# Fitting an antibody to a Paenibacillus WYL domain-containing protein

This site on a WYL domain-containing protein from Paenibacillus posed a mixed chemical problem. Its strands displayed greasy side chains among charged ones, beside a loop of histidine, glutamine and arginine. A binder had to cover the nonpolar surface while finding partners for any polar groups it shielded from water.

Target sequence: MERYIGHIIEVIYLDIDNKTKQRRIEVLMVENGLVKAFCHQRQALRMIRIENILAVKQVSVSSRVS

Starting antibody Fv: VH: QVQLVQSGAEVKKPGSSVKVSCKASGYVSDRNAVSWVRQAPGQGLEYLGYIIPYVDYSNYNEKFKGRVTITADKSTSTAYMELSSLRSEDTAVYYCARLIYDKKRKTTREVWGQGTMVTVSS VL: DVVMTQSPLSLPVTLGQPASISCRSSQSLLLGNGDTSLNWFQQRPGQSPRRLIYKMSTRESGVPDRFSGSGSGTDFTLKISRVEAEDVGVYYCMQQLISERTFGQGTKLEIK

A model of the two together, with the target as the first chain:
Amino acid sequence: MERYIGHIIEVIYLDIDNKTKQRRIEVLMVENGLVKAFCHQRQALRMIRIENILAVKQVSVSSRVS
Amino acid sequence: QVQLVQSGAEVKKPGSSVKVSCKASGYVSDRNAVSWVRQAPGQGLEYLGYIIPYVDYSNYNEKFKGRVTITADKSTSTAYMELSSLRSEDTAVYYCARLIYDKKRKTTREVWGQGTMVTVSS
Amino acid sequence: DVVMTQSPLSLPVTLGQPASISCRSSQSLLLGNGDTSLNWFQQRPGQSPRRLIYKMSTRESGVPDRFSGSGSGTDFTLKISRVEAEDVGVYYCMQQLISERTFGQGTKLEIK
């Protein structure tokens, strides 16, 4: 996960209700088993436990992270 | 409901700096970004950048060549935008915007500040 | 960069008649989960912008149902089924696909 810091990725993960979510996120930090991710669509920070990440999908569009 | 209240209009000389504040009138989540957008007179909207107060992370539109700095004070629910090395083309109304989640109604709504006119004239 | 192009730039309309505003993006705004990262904004004269539509077709709370959004991955339409006097203003589309948000040029809606 740390290799994705500063990158926009699509992630598939289990939320707190054990429902599968697919989100396009910017990875800001990876600390203490948590990914701190920013969802541009929702303009909100999300906290995702690494153990709940099922897959990381490559971004198929050109992304620019500053 | 929650409002974003911005600081008052400013008149500045070229080469100086301006710092605009944006204060929430009630409780807001520090996990929601505060975005800044400007509008030159008679023109469209231009994105400047955002801050996520919870993690103190800012991201900026590259066009501004490091002239913009966006900060936040979580204790006062206030975000700031500072633009340095001002030019006449920086004359614009500057807006802040923030998503606000109403947990009671389970709905999210985008709230904008009233705007701050910044005039740069020699 | 993602370029957003609106048409028309000026839209005179008769009160009570429908209006349609087009927006085109230089890249697909479709996400892997099926959402589309396209928003519509309204700016009434002398006011701050307000968000009308997000995720291409979802109305913001408090927006009348006469406003609707539709589209594909690159072509989008905002429709007003019956234009009212309060709808006068400038309408913008905006992409949220990447960090650098970009707006269309705006469409000025006026009553004939």

All structures and outcomes here were predicted from models of the complex, and none was measured. Numbering is sequential along each chain, and binder residues are labelled heavy or light. Each step was compared with the parent, the best design up to that point.

## Heavy CDR-H2 and the target strands

Step 1 combined heavy N32Y + heavy Y57F + light L31V. Heavy Y57 had hydrogen-bonded to target E26 and rested on L28. Heavy N32 had only grazed target Q43 and A44, and light L31 target E10, R24 and Q41.

The trio was predicted to be tolerated, and the parent stayed. Heavy Y32 met target A44, light V31 met target R24, and heavy F57 still covered target L28. The lost hydroxyl may have mattered little, although the swaps could have offset one another.

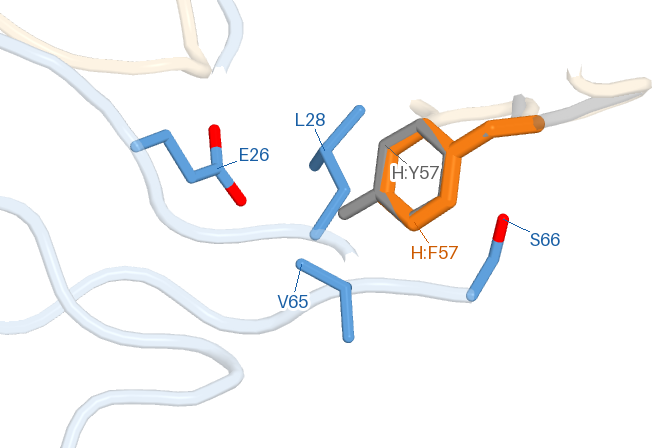
Heavy Y57F near target E26, L28, V65 and S66, with the old side chain gray, the new one orange and target residues blue. Here and below, any dashes link polar atoms that lie close in one sampled model; the text follows the consensus of the predictions, so the two can differ.

Step 2, heavy Y57K, put a flexible, positive side chain in place of the same tyrosine beside target E26 and L28. It was predicted to be harmless but was not kept. Lysine lost the hydrogen bond yet lay against L28, while light L31 gained contact with target Q41. Lysine's long hydrocarbon stem probably stood in for the ring.

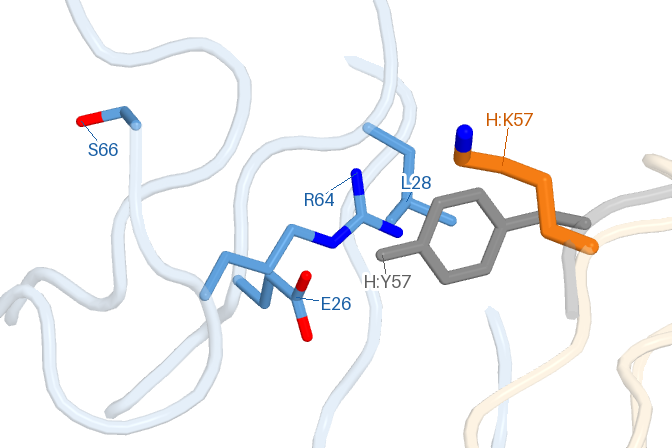
Heavy Y57K with target E26, L28, R64 and S66.

Step 3, heavy I52L, moved the branch point of a side chain resting on target F38. The modelled interface held level, so isoleucine stayed. Leucine reached F38 too, suggesting that either shape could cover the ring.

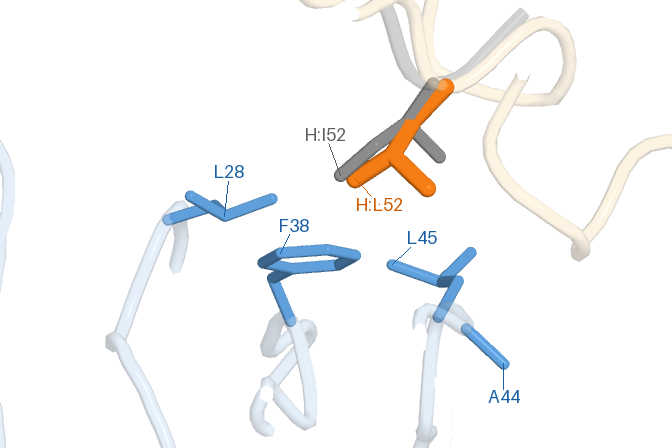
Heavy I52L among target L28, F38, A44 and L45.

## Around target F38, H40 and Q41

Step 4, light R101P, replaced a CDR-L3 arginine that brushed target F38, H40 and Q43. The variant tied with the parent in silico and was set aside. Proline made no lasting contact, heavy Y50 lost its hydrogen bond to target E26, and light L97 lost its packing against target R24. Those interactions apparently contributed little.

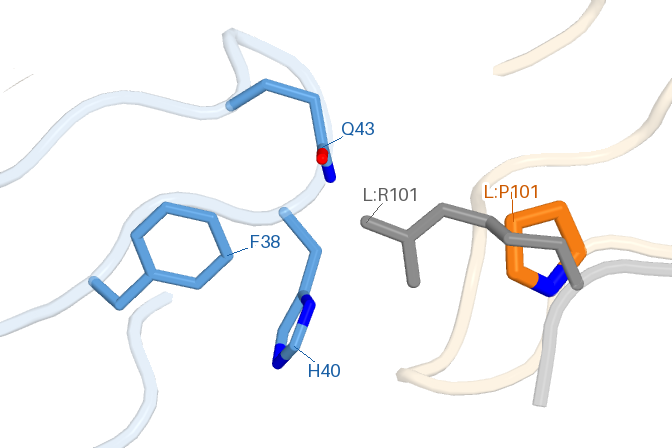
Light R101P beside target F38, H40 and Q43.

In step 5, heavy N59S shortened a residue at the fringe of target E26. The swap was predicted to be tolerated, leaving the parent unchanged. Serine found no steady partner, and there had probably been little to lose.

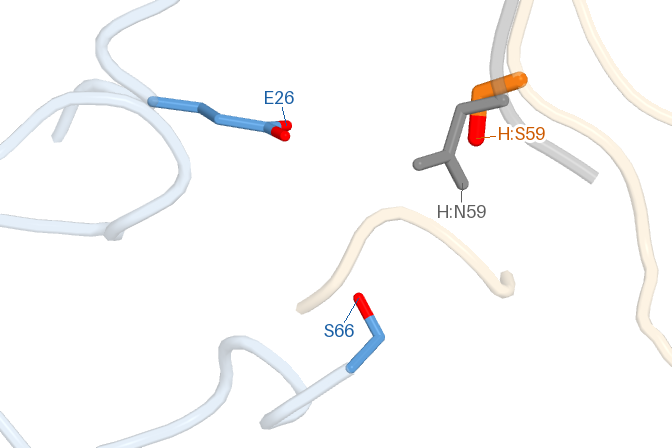
Heavy N59S with target E26 and S66.

Step 6 made the swap light T36N, where threonine had skimmed target Q41. It was neutral by the score and was not carried forward. Asparagine stayed just as peripheral, which may explain the result, although heavy V55 lost its packing against target L45.

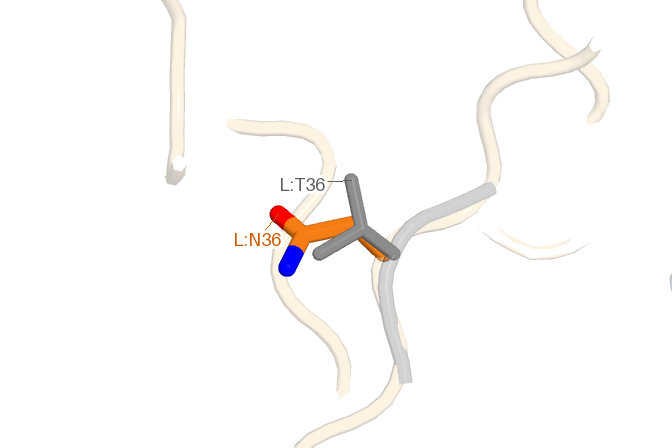
Light T36N, with no target residue near enough to be drawn.

Step 7, light R101V, returned to the arginine bordering target F38, H40 and Q43. The variant underperformed in silico and was dropped. It could not be placed reliably on the target. Since proline had been tolerated, loss of charge alone was an unlikely cause, and the contacts did not explain the difference.

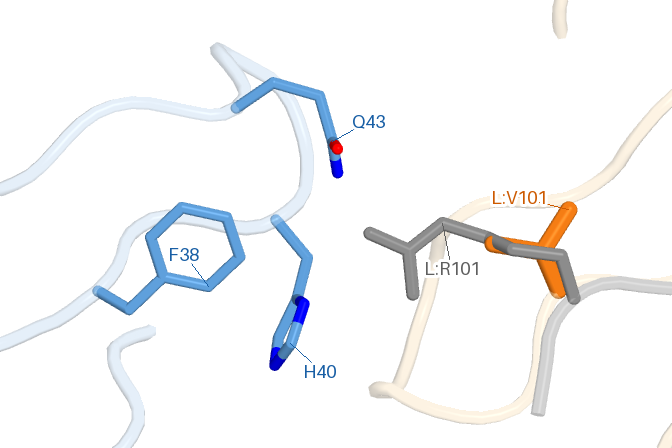
Light R101V beside target F38, H40 and Q43.

Step 8, heavy Y50A, removed a tyrosine that lay against target F38 and H40 and hydrogen-bonded to E26. This was predicted to be damaging, so tyrosine stayed. No dependable binding geometry emerged. The hydrogen bond had vanished without evident cost in step 4, making the ring's broad packing surface the likelier loss.

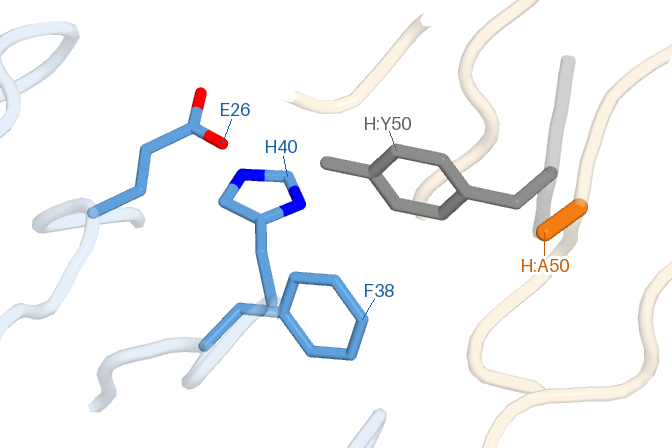
Heavy Y50A with target E26, F38 and H40.

## Light CDR-L1 and the contact at target L28

Step 9, light D35E, lengthened an acidic side chain that sat against target Q41. The modelled interface improved, and this variant became the parent.

Light E35 formed a salt bridge with target R42, probably because the extra methylene brought its carboxylate within reach. Its charge may also have eased repulsion between R42 and nearby light K55. Light S37 gained a hydrogen bond to target Q41, light L31 settled against that glutamine, and heavy N32 bonded to the backbone of target Q43. Packing was lost between heavy V55 and target L45, and between heavy L99 and target R42.

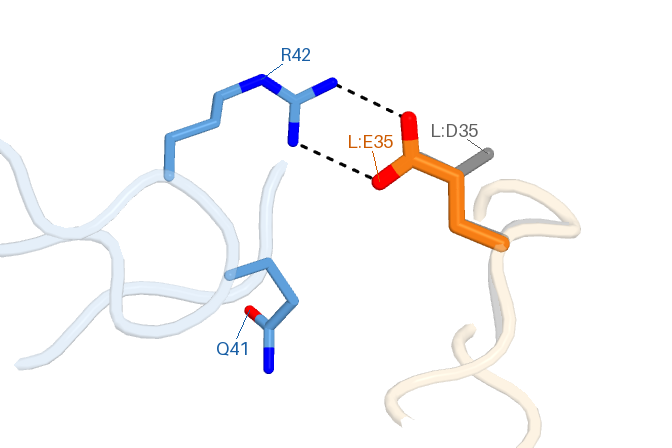
Light D35E beside target Q41 and R42.

Step 10, heavy Y57T, placed a small, branched alcohol where tyrosine had engaged target E26 and L28. It was far inferior to the new parent by the score and was discarded. No trustworthy pose was found. Given the tolerance of phenylalanine and lysine in the earlier parent, threonine was plausibly too short to cover L28.

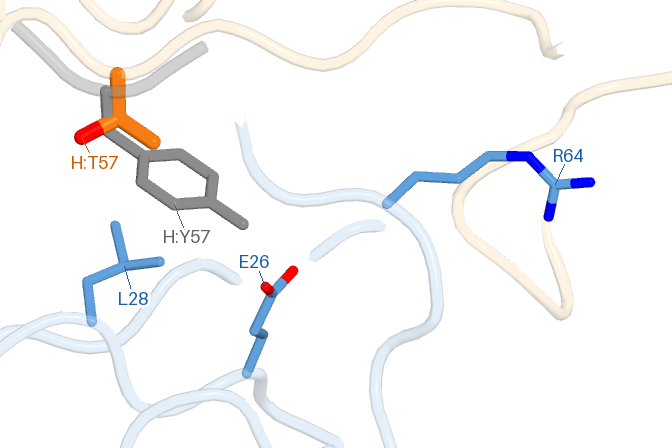
Heavy Y57T with target E26, L28 and R64.

In step 11, light N33L replaced an asparagine that leaned on target Q22 and hydrogen-bonded to its backbone. The swap was predicted to be very harmful and was rejected. The binding geometry became uncertain. Leucine is similar in size but has no amide, so it may have left that backbone without a partner.

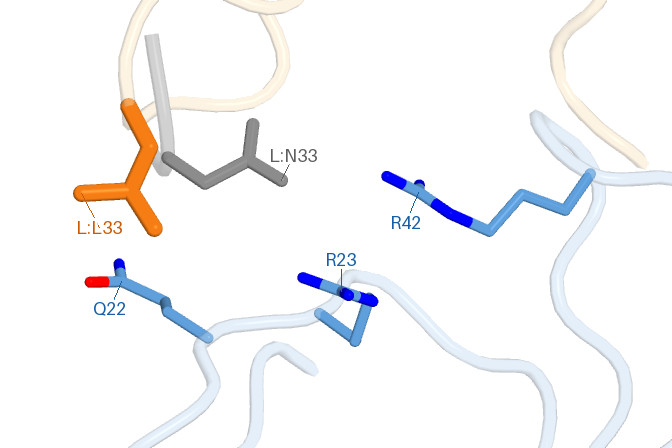
Light N33L laid onto the parent's pose, near target Q22, R23 and R42.

Step 12, light L31W, introduced an indole where leucine had touched target Q41. The modelled interface deteriorated sharply, and leucine was retained. There was no reliable pose to inspect, but the bulky ring might have crowded this polar surface.

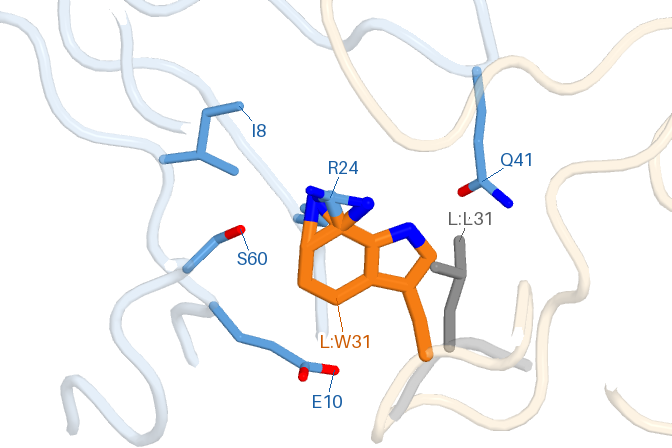
Light L31W among target I8, E10, R24, Q41 and S60.

Step 13 combined heavy A33G + heavy Y57N + light N33S. Heavy A33 had touched target F38 and shared a backbone hydrogen bond with Q43. Heavy Y57 had contacted target E26 and L28, and light N33 target Q22.

The variant greatly underperformed in silico and was dropped. Its placement was unresolved. Each swap shrank a contacting side chain, which could have loosened the fit, but none could be blamed individually.

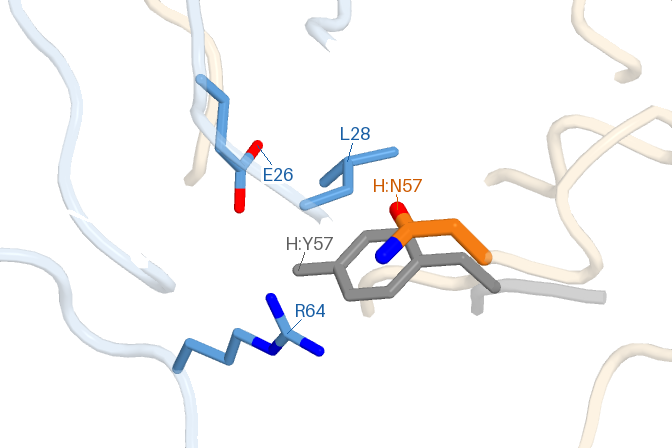
Heavy Y57N laid onto the parent's pose, near target E26, L28 and R64.

## The nonpolar patch beneath the heavy chain

Step 14, heavy V55I, added a carbon to a valine in only glancing contact with target L28, M29, K36 and L45. It was predicted to be advantageous and joined light E35 in the parent.

Isoleucine nestled against target M29 and L45, probably filling nonpolar space that valine had left open. Heavy I52 also reached target L45, and heavy S35 hydrogen-bonded to target Q43. Heavy N32 lost its bond to the target Q43 backbone, and heavy Y50 and Y57 both lost theirs to target E26, again suggesting that these tyrosines served mainly as packing surfaces.

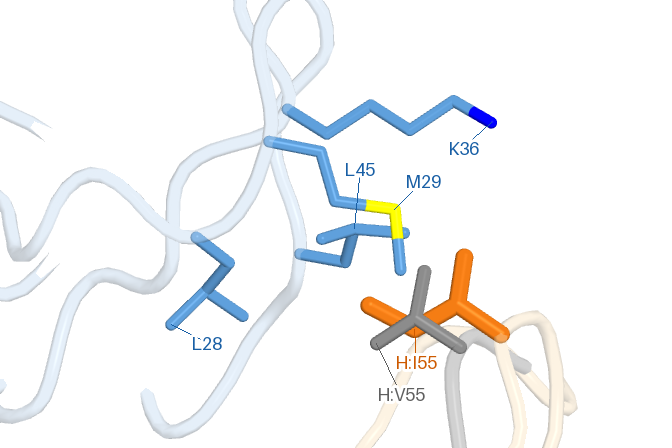
Heavy V55I among target L28, M29, K36 and L45.

Step 15, heavy A33T, enlarged the alanine that faced target F38 and paired with the Q43 backbone. It was predicted to be severely damaging, so alanine stayed. The model gave no convincing pose. Backbone pairing holds two chains close together, which likely left no room for a branched side chain.

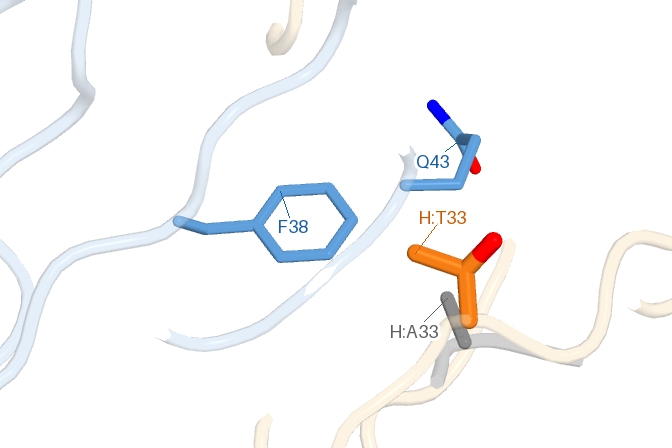
Heavy A33T laid onto the parent's pose, beside target F38 and Q43.

## The CDR3 loops and the interface rim

Step 16 combined heavy L99I + light Q96N + light I98G. Heavy L99 had rested against target R42 and Q43. Light Q96 had hydrogen-bonded to the target H40 backbone and, through its own backbone, to Q41. Light I98 had scarcely reached target I8.

The combination outperformed the parent in silico, and all three swaps were carried forward. Heavy I99 packed against target Q43 alone, while light N96 preserved the glutamine's bonds. The backbones of light G98 and L97 gained hydrogen bonds to target H40 and Q41, respectively, though light S37 lost its packing against Q41. Glycine's flexibility may have let CDR-L3 fit the target loop more closely, but no swap was tested alone.

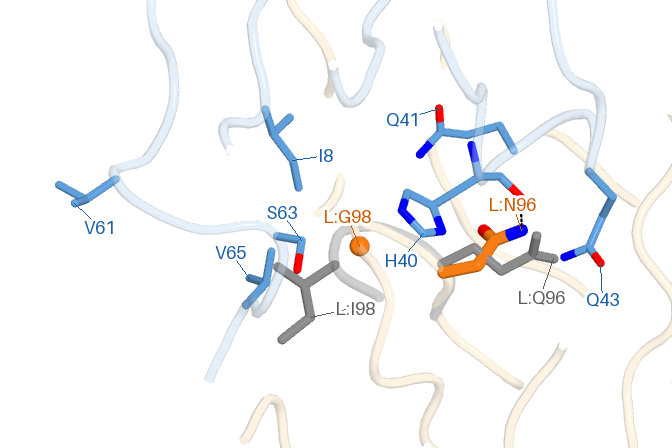
Light Q96N + light I98G with target I8, H40, Q41, Q43, V61, S63 and V65.

Step 17, heavy N59H, put a ring at a position with no persistent target contact. It was predicted to be harmless but brought no gain, so the parent stood. Histidine also found no partner, consistent with a permissive rim position. Light E100 lost its packing and salt bridge with target R64 at no apparent cost.

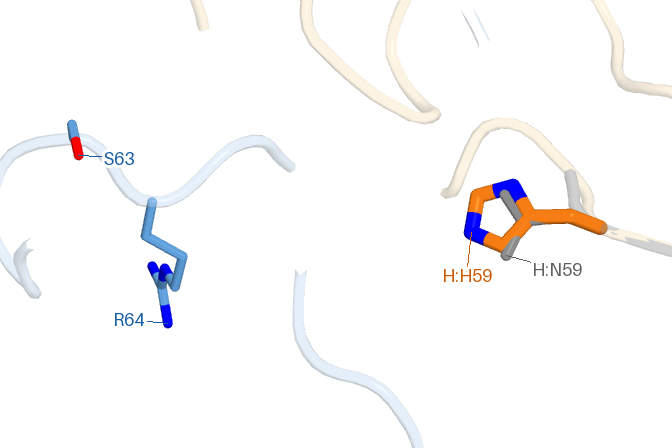
Heavy N59H with target S63 and R64.

## The whole interface

The best design carried heavy V55I + heavy L99I + light D35E + light Q96N + light I98G. It was far superior to the start by the score, and its interface was modelled with confidence.

Final sequence: VH: QVQLVQSGAEVKKPGSSVKVSCKASGYVSDRNAVSWVRQAPGQGLEYLGYIIPYIDYSNYNEKFKGRVTITADKSTSTAYMELSSLRSEDTAVYYCARIIYDKKRKTTREVWGQGTMVTVSS VL: DVVMTQSPLSLPVTLGQPASISCRSSQSLLLGNGETSLNWFQQRPGQSPRRLIYKMSTRESGVPDRFSGSGSGTDFTLKISRVEAEDVGVYYCMQNLGSERTFGQGTKLEIK

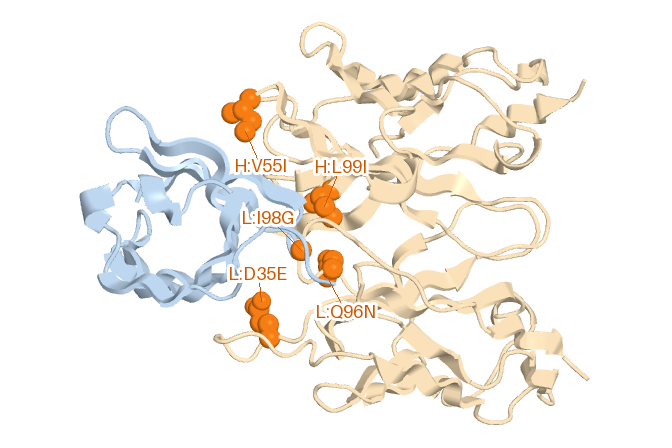
The final complex, with the target pale blue, the binder pale orange and side chains that differ from the start as orange spheres.

On the heavy chain, the predictions favored nonpolar cover for target L28, M29, F38 and L45. That meant an aromatic ring at position 50, isoleucine or leucine at 52, isoleucine at 55 and a long or aromatic side chain at 57. Alanine suited the close backbone approach at heavy 33, while hydrogen bonds to target E26 appeared optional.

On the light chain, they favored polar partners with suitable reach: glutamate at 35 for target R42, asparagine at 33 for the target Q22 backbone, and a CDR-L3 backbone able to bond with target H40 and Q41. They argued against short side chains at heavy 50 or 57, threonine at heavy 33, tryptophan at light 31, leucine at light 33 and valine at light 101.